Side-chain substitutions in a minibinder against a DinB superfamily protein

The target, a DinB superfamily protein from Spirosomataceae: MRILEELERTSNEALKYFELPESEMSKNYGPEKWNIKQILVHLADAEAVLLERIKRTISEENPTVIGFDQDLWEEKLSYNTLPLELSKEIFVANRKSISFLAKEFYQKEGNRINTHNIVGVKTLKDEFDKVIWHSEGHLDQIKIALKS

The starting design, a minibinder of 66 residues: MIFELFERFGLEDEKEEAERAYREQGPGAVNDRYAYALQRRLLRSDRRNEPAVQAALDRLDRIGNQ

Nothing here was made or tested in a laboratory; all structures and binding effects were computed.

The site centred on a target helix carrying K130, W133, H134, E136, D140 and I144. The binder's third helix lay along it, with Y36 against target W133 and H134, and with D32, R40 and R44 forming salt bridges. The fourth helix reached target Y29, K33 and Q70, and the backbone of the terminal Q66 hydrogen-bonded to target R53 and H116. Each variant was built on the best design so far and compared with it.

The first variant carried Q54S, at a fourth-helix glutamine that had no lasting contact with the target. With Q54S, the binder was predicted to hold the target far more firmly, and this became the best design so far. S54 hydrogen-bonded to target K33, with backbone involvement as well, and binder Y36 gained contact with target K130. The short serine probably placed its hydroxyl where the longer, more flexible glutamine could not settle.

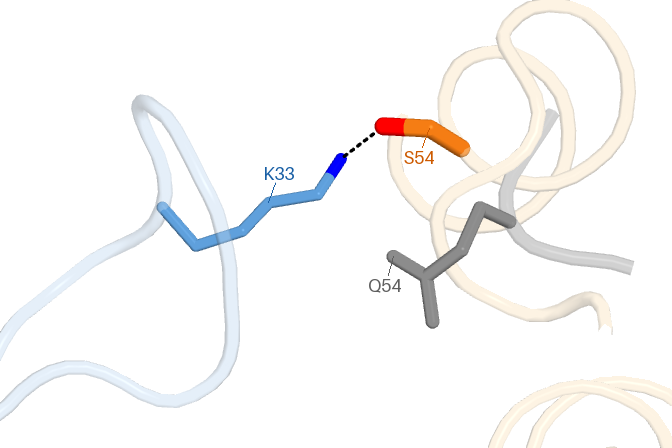
Q54S beside target K33, with the old side chain in gray, the new one in orange and the target in blue. Only one of the repeated predictions is pictured each time, with dashes for its possible hydrogen bonds; the description keeps to bonds found in a majority of the models.

Q66L replaced the terminal glutamine, which rested against target H116, I118 and V119. The substitution made predicted binding weaker and was dropped. Leucine kept the backbone hydrogen bonds but left that loop surface, and the binder shifted, with D32 and Y36 losing their packing against target K130. The cost may have come from this wider rearrangement as much as from the leucine itself.

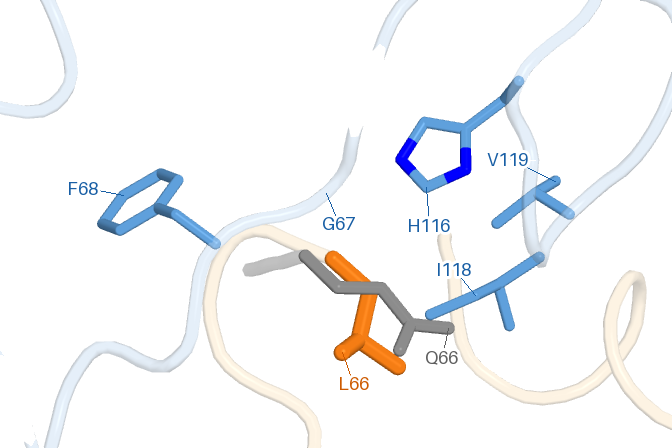
Q66L with target G67, F68, H116, I118 and V119.

R48A shortened a loop arginine that leaned on target I144. When it was introduced into the best design so far, modelled binding declined, so the arginine stayed. Alanine made no lasting contact, and new hydrogen bonds from binder D61 and N65 did not compensate. The arginine's hydrocarbon stem probably gave useful cover to the isoleucine.

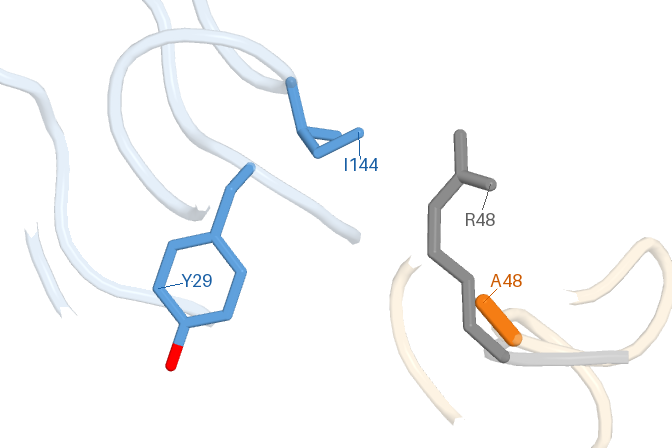
R48A with target Y29 and I144.

The next variant combined E14I, Q39M and Q66L. Binder E14 had no regular partner, Q39 grazed target G137 and Q141, and Q66 lay on the target's H116 loop. Under these substitutions, the interface was predicted to become much weaker, and the set was discarded. I14 stayed out of contact, M39 met target G137, and L66 moved against target F68, K130 and H134. Binder S54 lost its backbone hydrogen bond with target K33, which may have contributed, though no one substitution could be blamed.

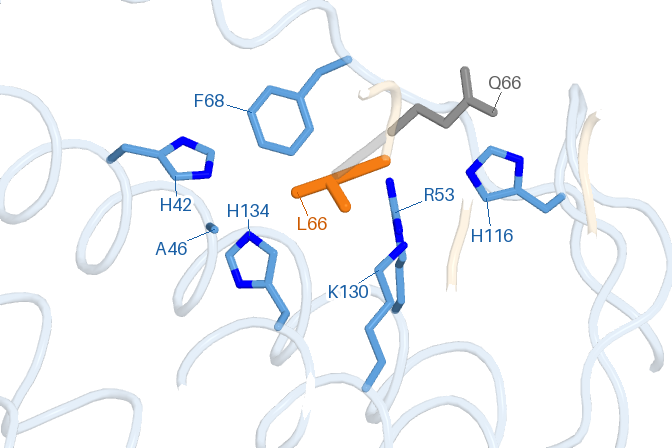
Q66L with target H42, A46, R53, F68, H116, K130 and H134.

L43K changed a third-helix leucine nestled among target Y29, D140, Q141 and I144. When it was introduced, computed binding was greatly weakened, and leucine was retained. The binder could no longer be placed reliably on the target. A likely reason is that lysine put a charge where the tyrosine ring and isoleucine needed a nonpolar partner, a penalty the nearby aspartate apparently could not offset.

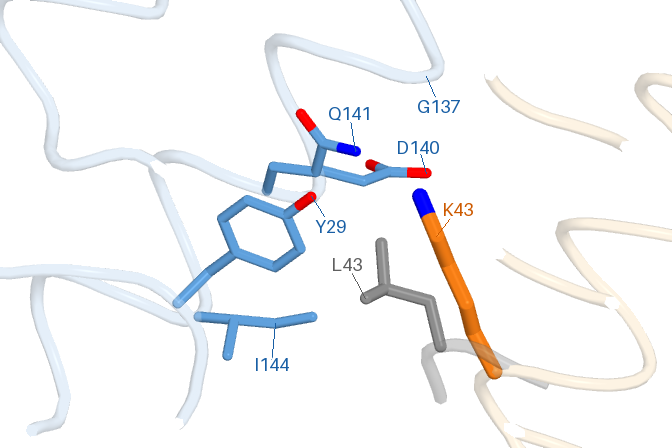
L43K with target Y29, G137, D140, Q141 and I144.

N31Y, R48A and Q66L were tried together. Binder N31 had only brushed target V119, while R48 covered target I144 and Q66 lay on the H116 loop. With these changes, the binder was expected to hold the target far less firmly, and they were set aside. No dependable binding arrangement emerged. R48A and Q66L had each been unfavorable alone, so the result said little about the tyrosine.

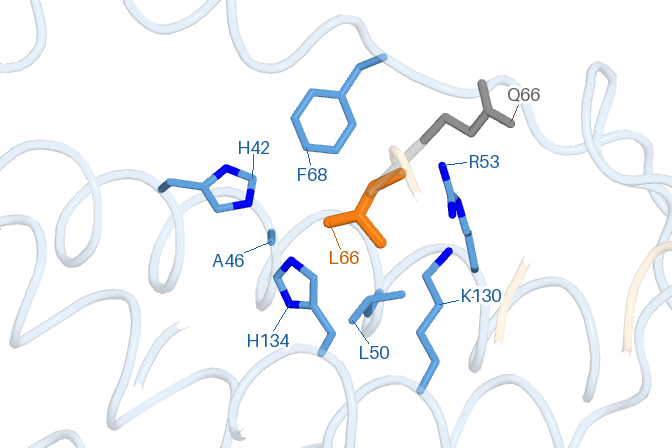
Q66L with target H42, A46, L50, R53, F68, K130 and H134.

D32M, R40K and D58P altered charged positions: D32 paired with target K122 and K130, R40 with target E136 and D140, and D58 with target K33. The combination made predicted binding much weaker and was rejected. The binder's placement was too uncertain to show new contacts. Methionine and proline cannot form salt bridges, and proline may also have distorted the fourth helix, but these effects were not separated.

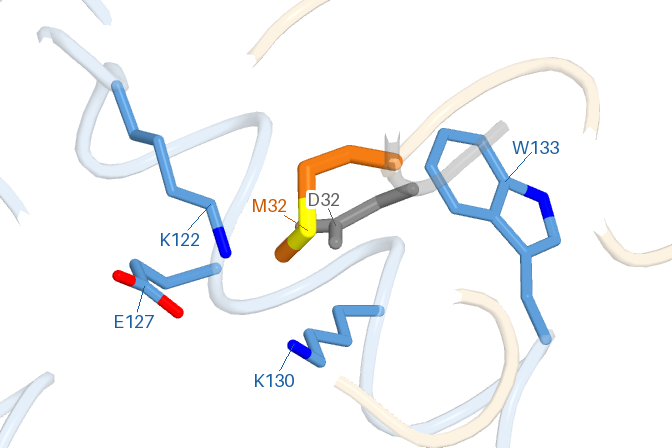
D32M, laid onto the earlier design's pose, with target K122, E127, K130 and W133.

Another variant carried N49E, L57W and Q66H. Binder N49 sat against target P31, L57 lightly touched target K33, and Q66 lay along target H116, I118 and V119. When these entered the best design so far, modelled binding declined sharply, and none was kept. No convincing complex formed. The bulky tryptophan might have crowded the target's K33 loop, but there were no trustworthy contacts to confirm it.

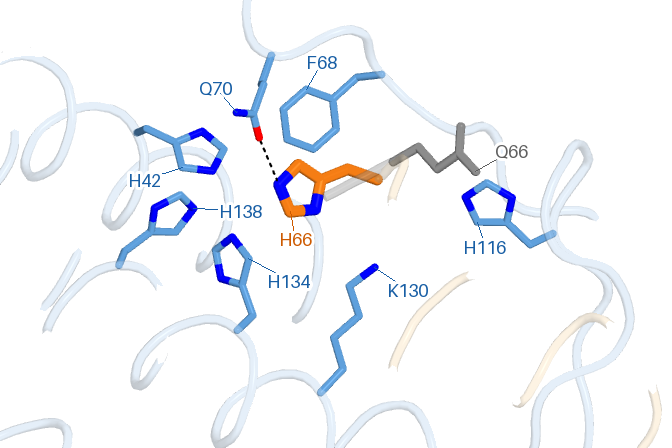
Q66H with target H42, F68, Q70, H116, K130, H134 and H138.

S54Y, D58E and Q66Y changed the serine and aspartate that held target K33, along with the terminal glutamine on the H116 loop. Under this set, the computed interface became far weaker, and the best design so far was unchanged. The binder had no well-defined position. Tyrosine probably could not reproduce the close hydrogen bonding of S54, although the other substitutions may have shared the cost.

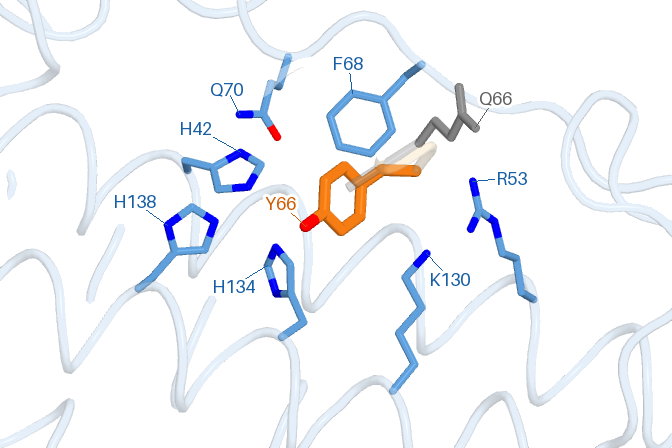
Q66Y with target H42, R53, F68, Q70, K130, H134 and H138.

A29V, D32L and D58E came next. Binder A29 skimmed target V121 and D126, D32 bridged target K122 and K130, and D58 paired with target K33. With these substitutions, the binder was predicted to hold the target less firmly, and they were dropped. V29 remained marginal, E58 kept the salt bridge, and L32 lay against target D126, K130 and W133. That packing probably did not repay the lost pairing with the lysines. Binder S54 also lost its backbone hydrogen bond with target K33.

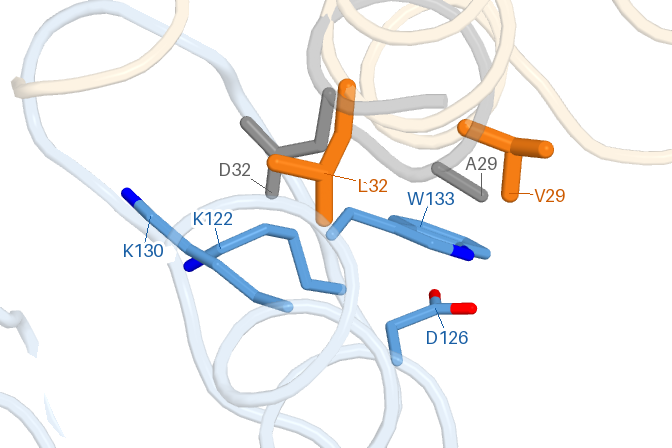
D32L and A29V with target K122, D126, K130 and W133.

A29N, Y36Q and R40Y all fell on the third helix, where A29 was near target D126, Y36 lay over target K130, W133 and H134, and R40 paired with target E136 and D140. Together they made modelled binding weaker and were not carried forward. N29 gained a hydrogen bond to target D126, but Q36 touched only target W133, and Y40 rested on target D140 without a salt bridge. The lost aromatic surface and charge pairing seemed to outweigh the new bond.

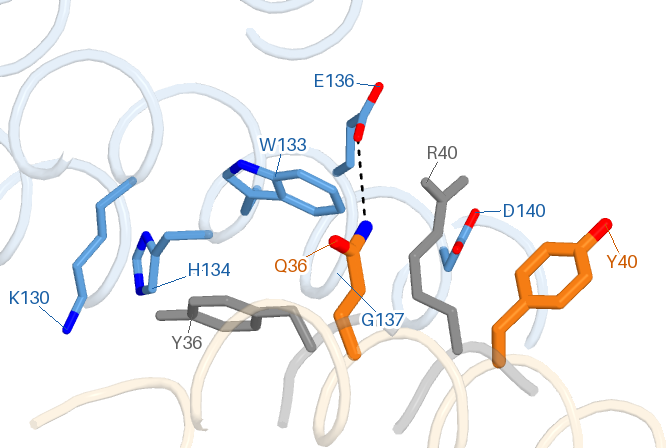
Y36Q and R40Y with target K130, W133, H134, E136, G137 and D140.

R48P, N49D and Q66L replaced loop residues that contacted target I144, P31 and the H116 loop, respectively. When they were introduced, predicted binding fell steeply, and the variant was abandoned. Its position on the target was unresolved. Proline may have reshaped the turn between the third and fourth helices, adding to the cost already seen for Q66L alone.

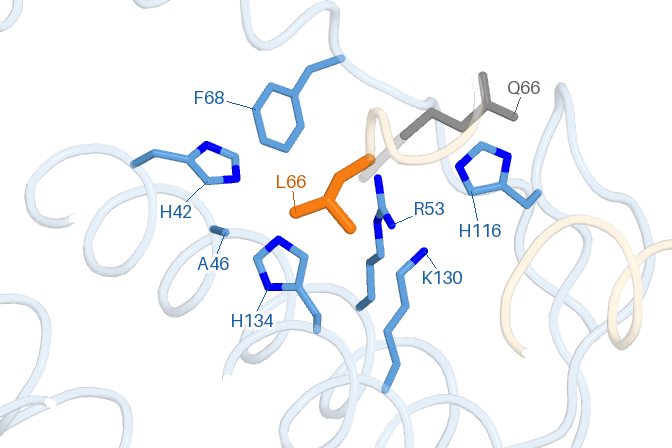
Q66L among target H42, A46, R53, F68, H116, K130 and H134.

N31R, R48K and Q66N changed the asparagine beside target V119, the arginine on target I144 and the glutamine on the H116 loop. Under these substitutions, the interface was expected to become much weaker, so the design carrying only Q54S remained the best so far. Although R48K and Q66N were chemically conservative, no reliable complex was obtained, and contacts could not explain the loss.

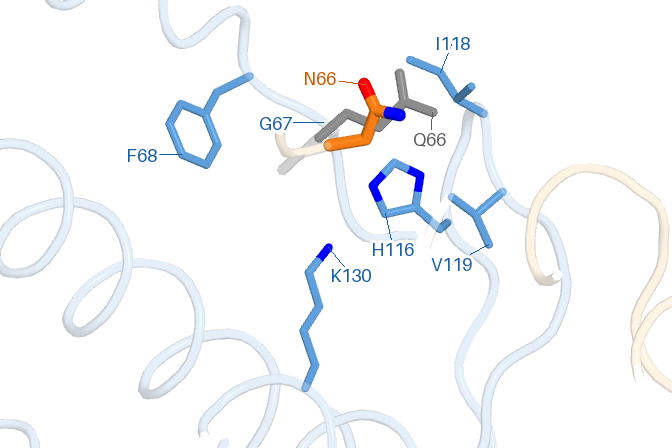
Q66N with target G67, F68, H116, I118, V119 and K130.

N31Y, Q39M and Q66L were then combined. Binder N31 and Q39 made only glancing contacts, with target V119 and with target G137 and Q141, and Q66 lay on the H116 loop. When they were introduced, predicted binding was improved, and this became the best design so far. Y31 covered target V119, M39 met target G137, and L66 lay against target I118 and V119. Binder G28 gained a backbone hydrogen bond to target K122, and Y36 a hydrogen bond to target H138.

Q39M and Q66L had fared very poorly with E14I in place of N31Y, as had N31Y and Q66L with R48A in place of Q39M. The gain therefore seemed to depend on the combination, perhaps because Y31 and L66 enclosed the target's nonpolar loop while M39 helped seat the helix.

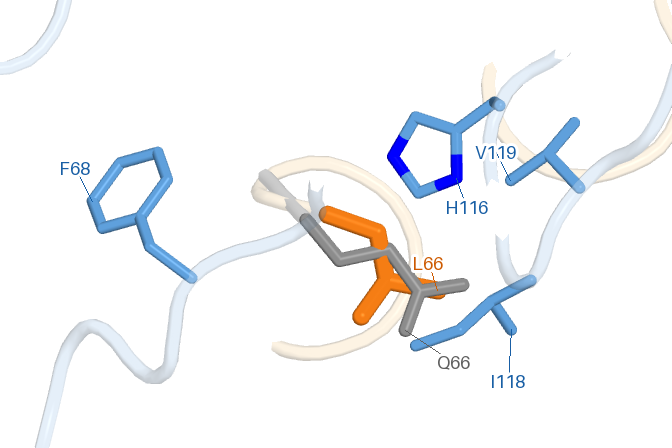
Q66L with target F68, H116, I118 and V119.

M39A trimmed the methionine lying on target G137. When it was introduced into the best design so far, computed binding was weakened, and methionine stayed. Alanine did not reach the target, and contacts from binder G28 to target K122 and from R48 to target I144 also disappeared. Glycine leaves a hollow on a helix surface, which the long methionine probably filled.

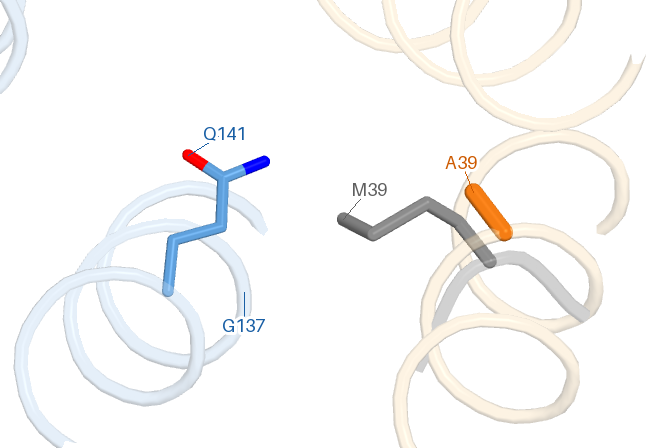
M39A with target G137 and Q141.

D61E, R62D and L66H altered the binder's C-terminal end. D61 hydrogen-bonded to target Q70 and Q141, R62 paired with target D69 and D71, and L66 touched target I118 and V119. With these changes, the binder was predicted to hold the target much less firmly, and they were discarded. E61 turned to target Y29 and K33, H66 gained a backbone hydrogen bond to target F68 but lost the one to H116, and D62 had no lasting partner. Reversing the charge beside the target's aspartates was a plausible cause, though it was not tested alone.

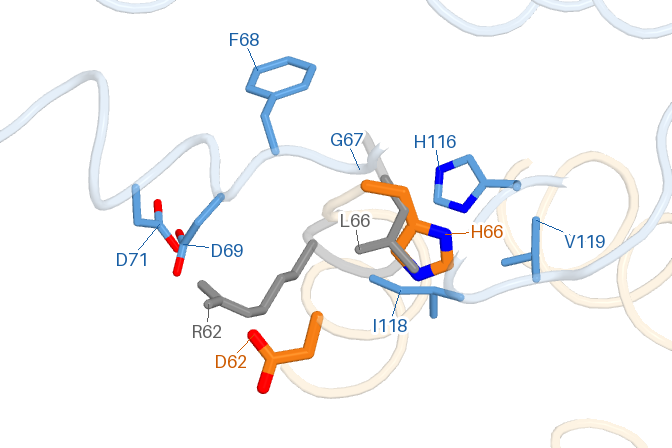
L66H and R62D with target G67, F68, D69, D71, H116, I118 and V119.

E14I, Q25R and R48A changed two second-helix residues without regular target contacts, plus the arginine on target I144. The set made predicted binding stronger and was carried forward. R25 formed a salt bridge with target D126, while I14 and A48 stayed out of contact. The new charge pair was the likeliest source of the gain, since R48A alone had weakened an earlier design, but no variant isolated Q25R.

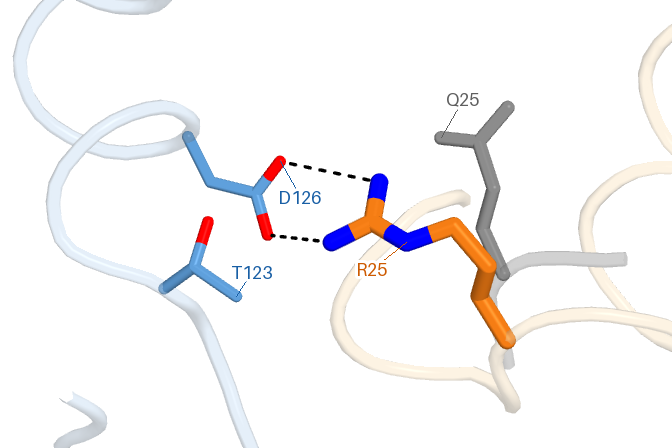
Q25R with target T123 and D126.

The best design overall carried E14I, Q25R, N31Y, Q39M, R48A, Q54S and Q66L. It was predicted to bind far better than the starting design, with a confidently modelled interface.

Its sequence: MIFELFERFGLEDIKEEAERAYRERGPGAVYDRYAYALMRRLLRSDRANEPAVSAALDRLDRIGNL

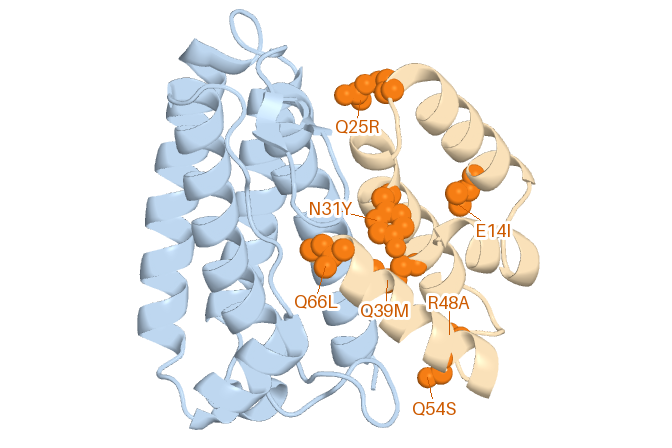
The whole final complex, with the target in pale blue, the binder in pale orange and the side chains that differ from the start as orange spheres.

The predictions favored a binder with a largely nonpolar strip along the target helix: an aromatic residue at 36 over target W133 and H134, a long nonpolar side chain at 39 over target G137, and leucine at 43 between target Y29 and I144. Around it they favored complementary charges, with acids at 32 and 58 facing target K122, K130 and K33, and arginines at 25, 40 and 62 facing target D126, E136, D140 and D71. The evidence for 36 and the charged positions came from grouped substitutions. The clearest single gain was a small hydrogen-bonding serine at 54, beside target K33. Tyrosine at 31 and leucine at 66, around target I118 and V119, were favored only together and alongside M39.

The predictions disfavored lysine at 43, alanine at 39, and R48A or Q66L made alone. They also went against sets that removed or reversed salt bridges, introduced proline at 48 or 58, or put large aromatic side chains beside target K33.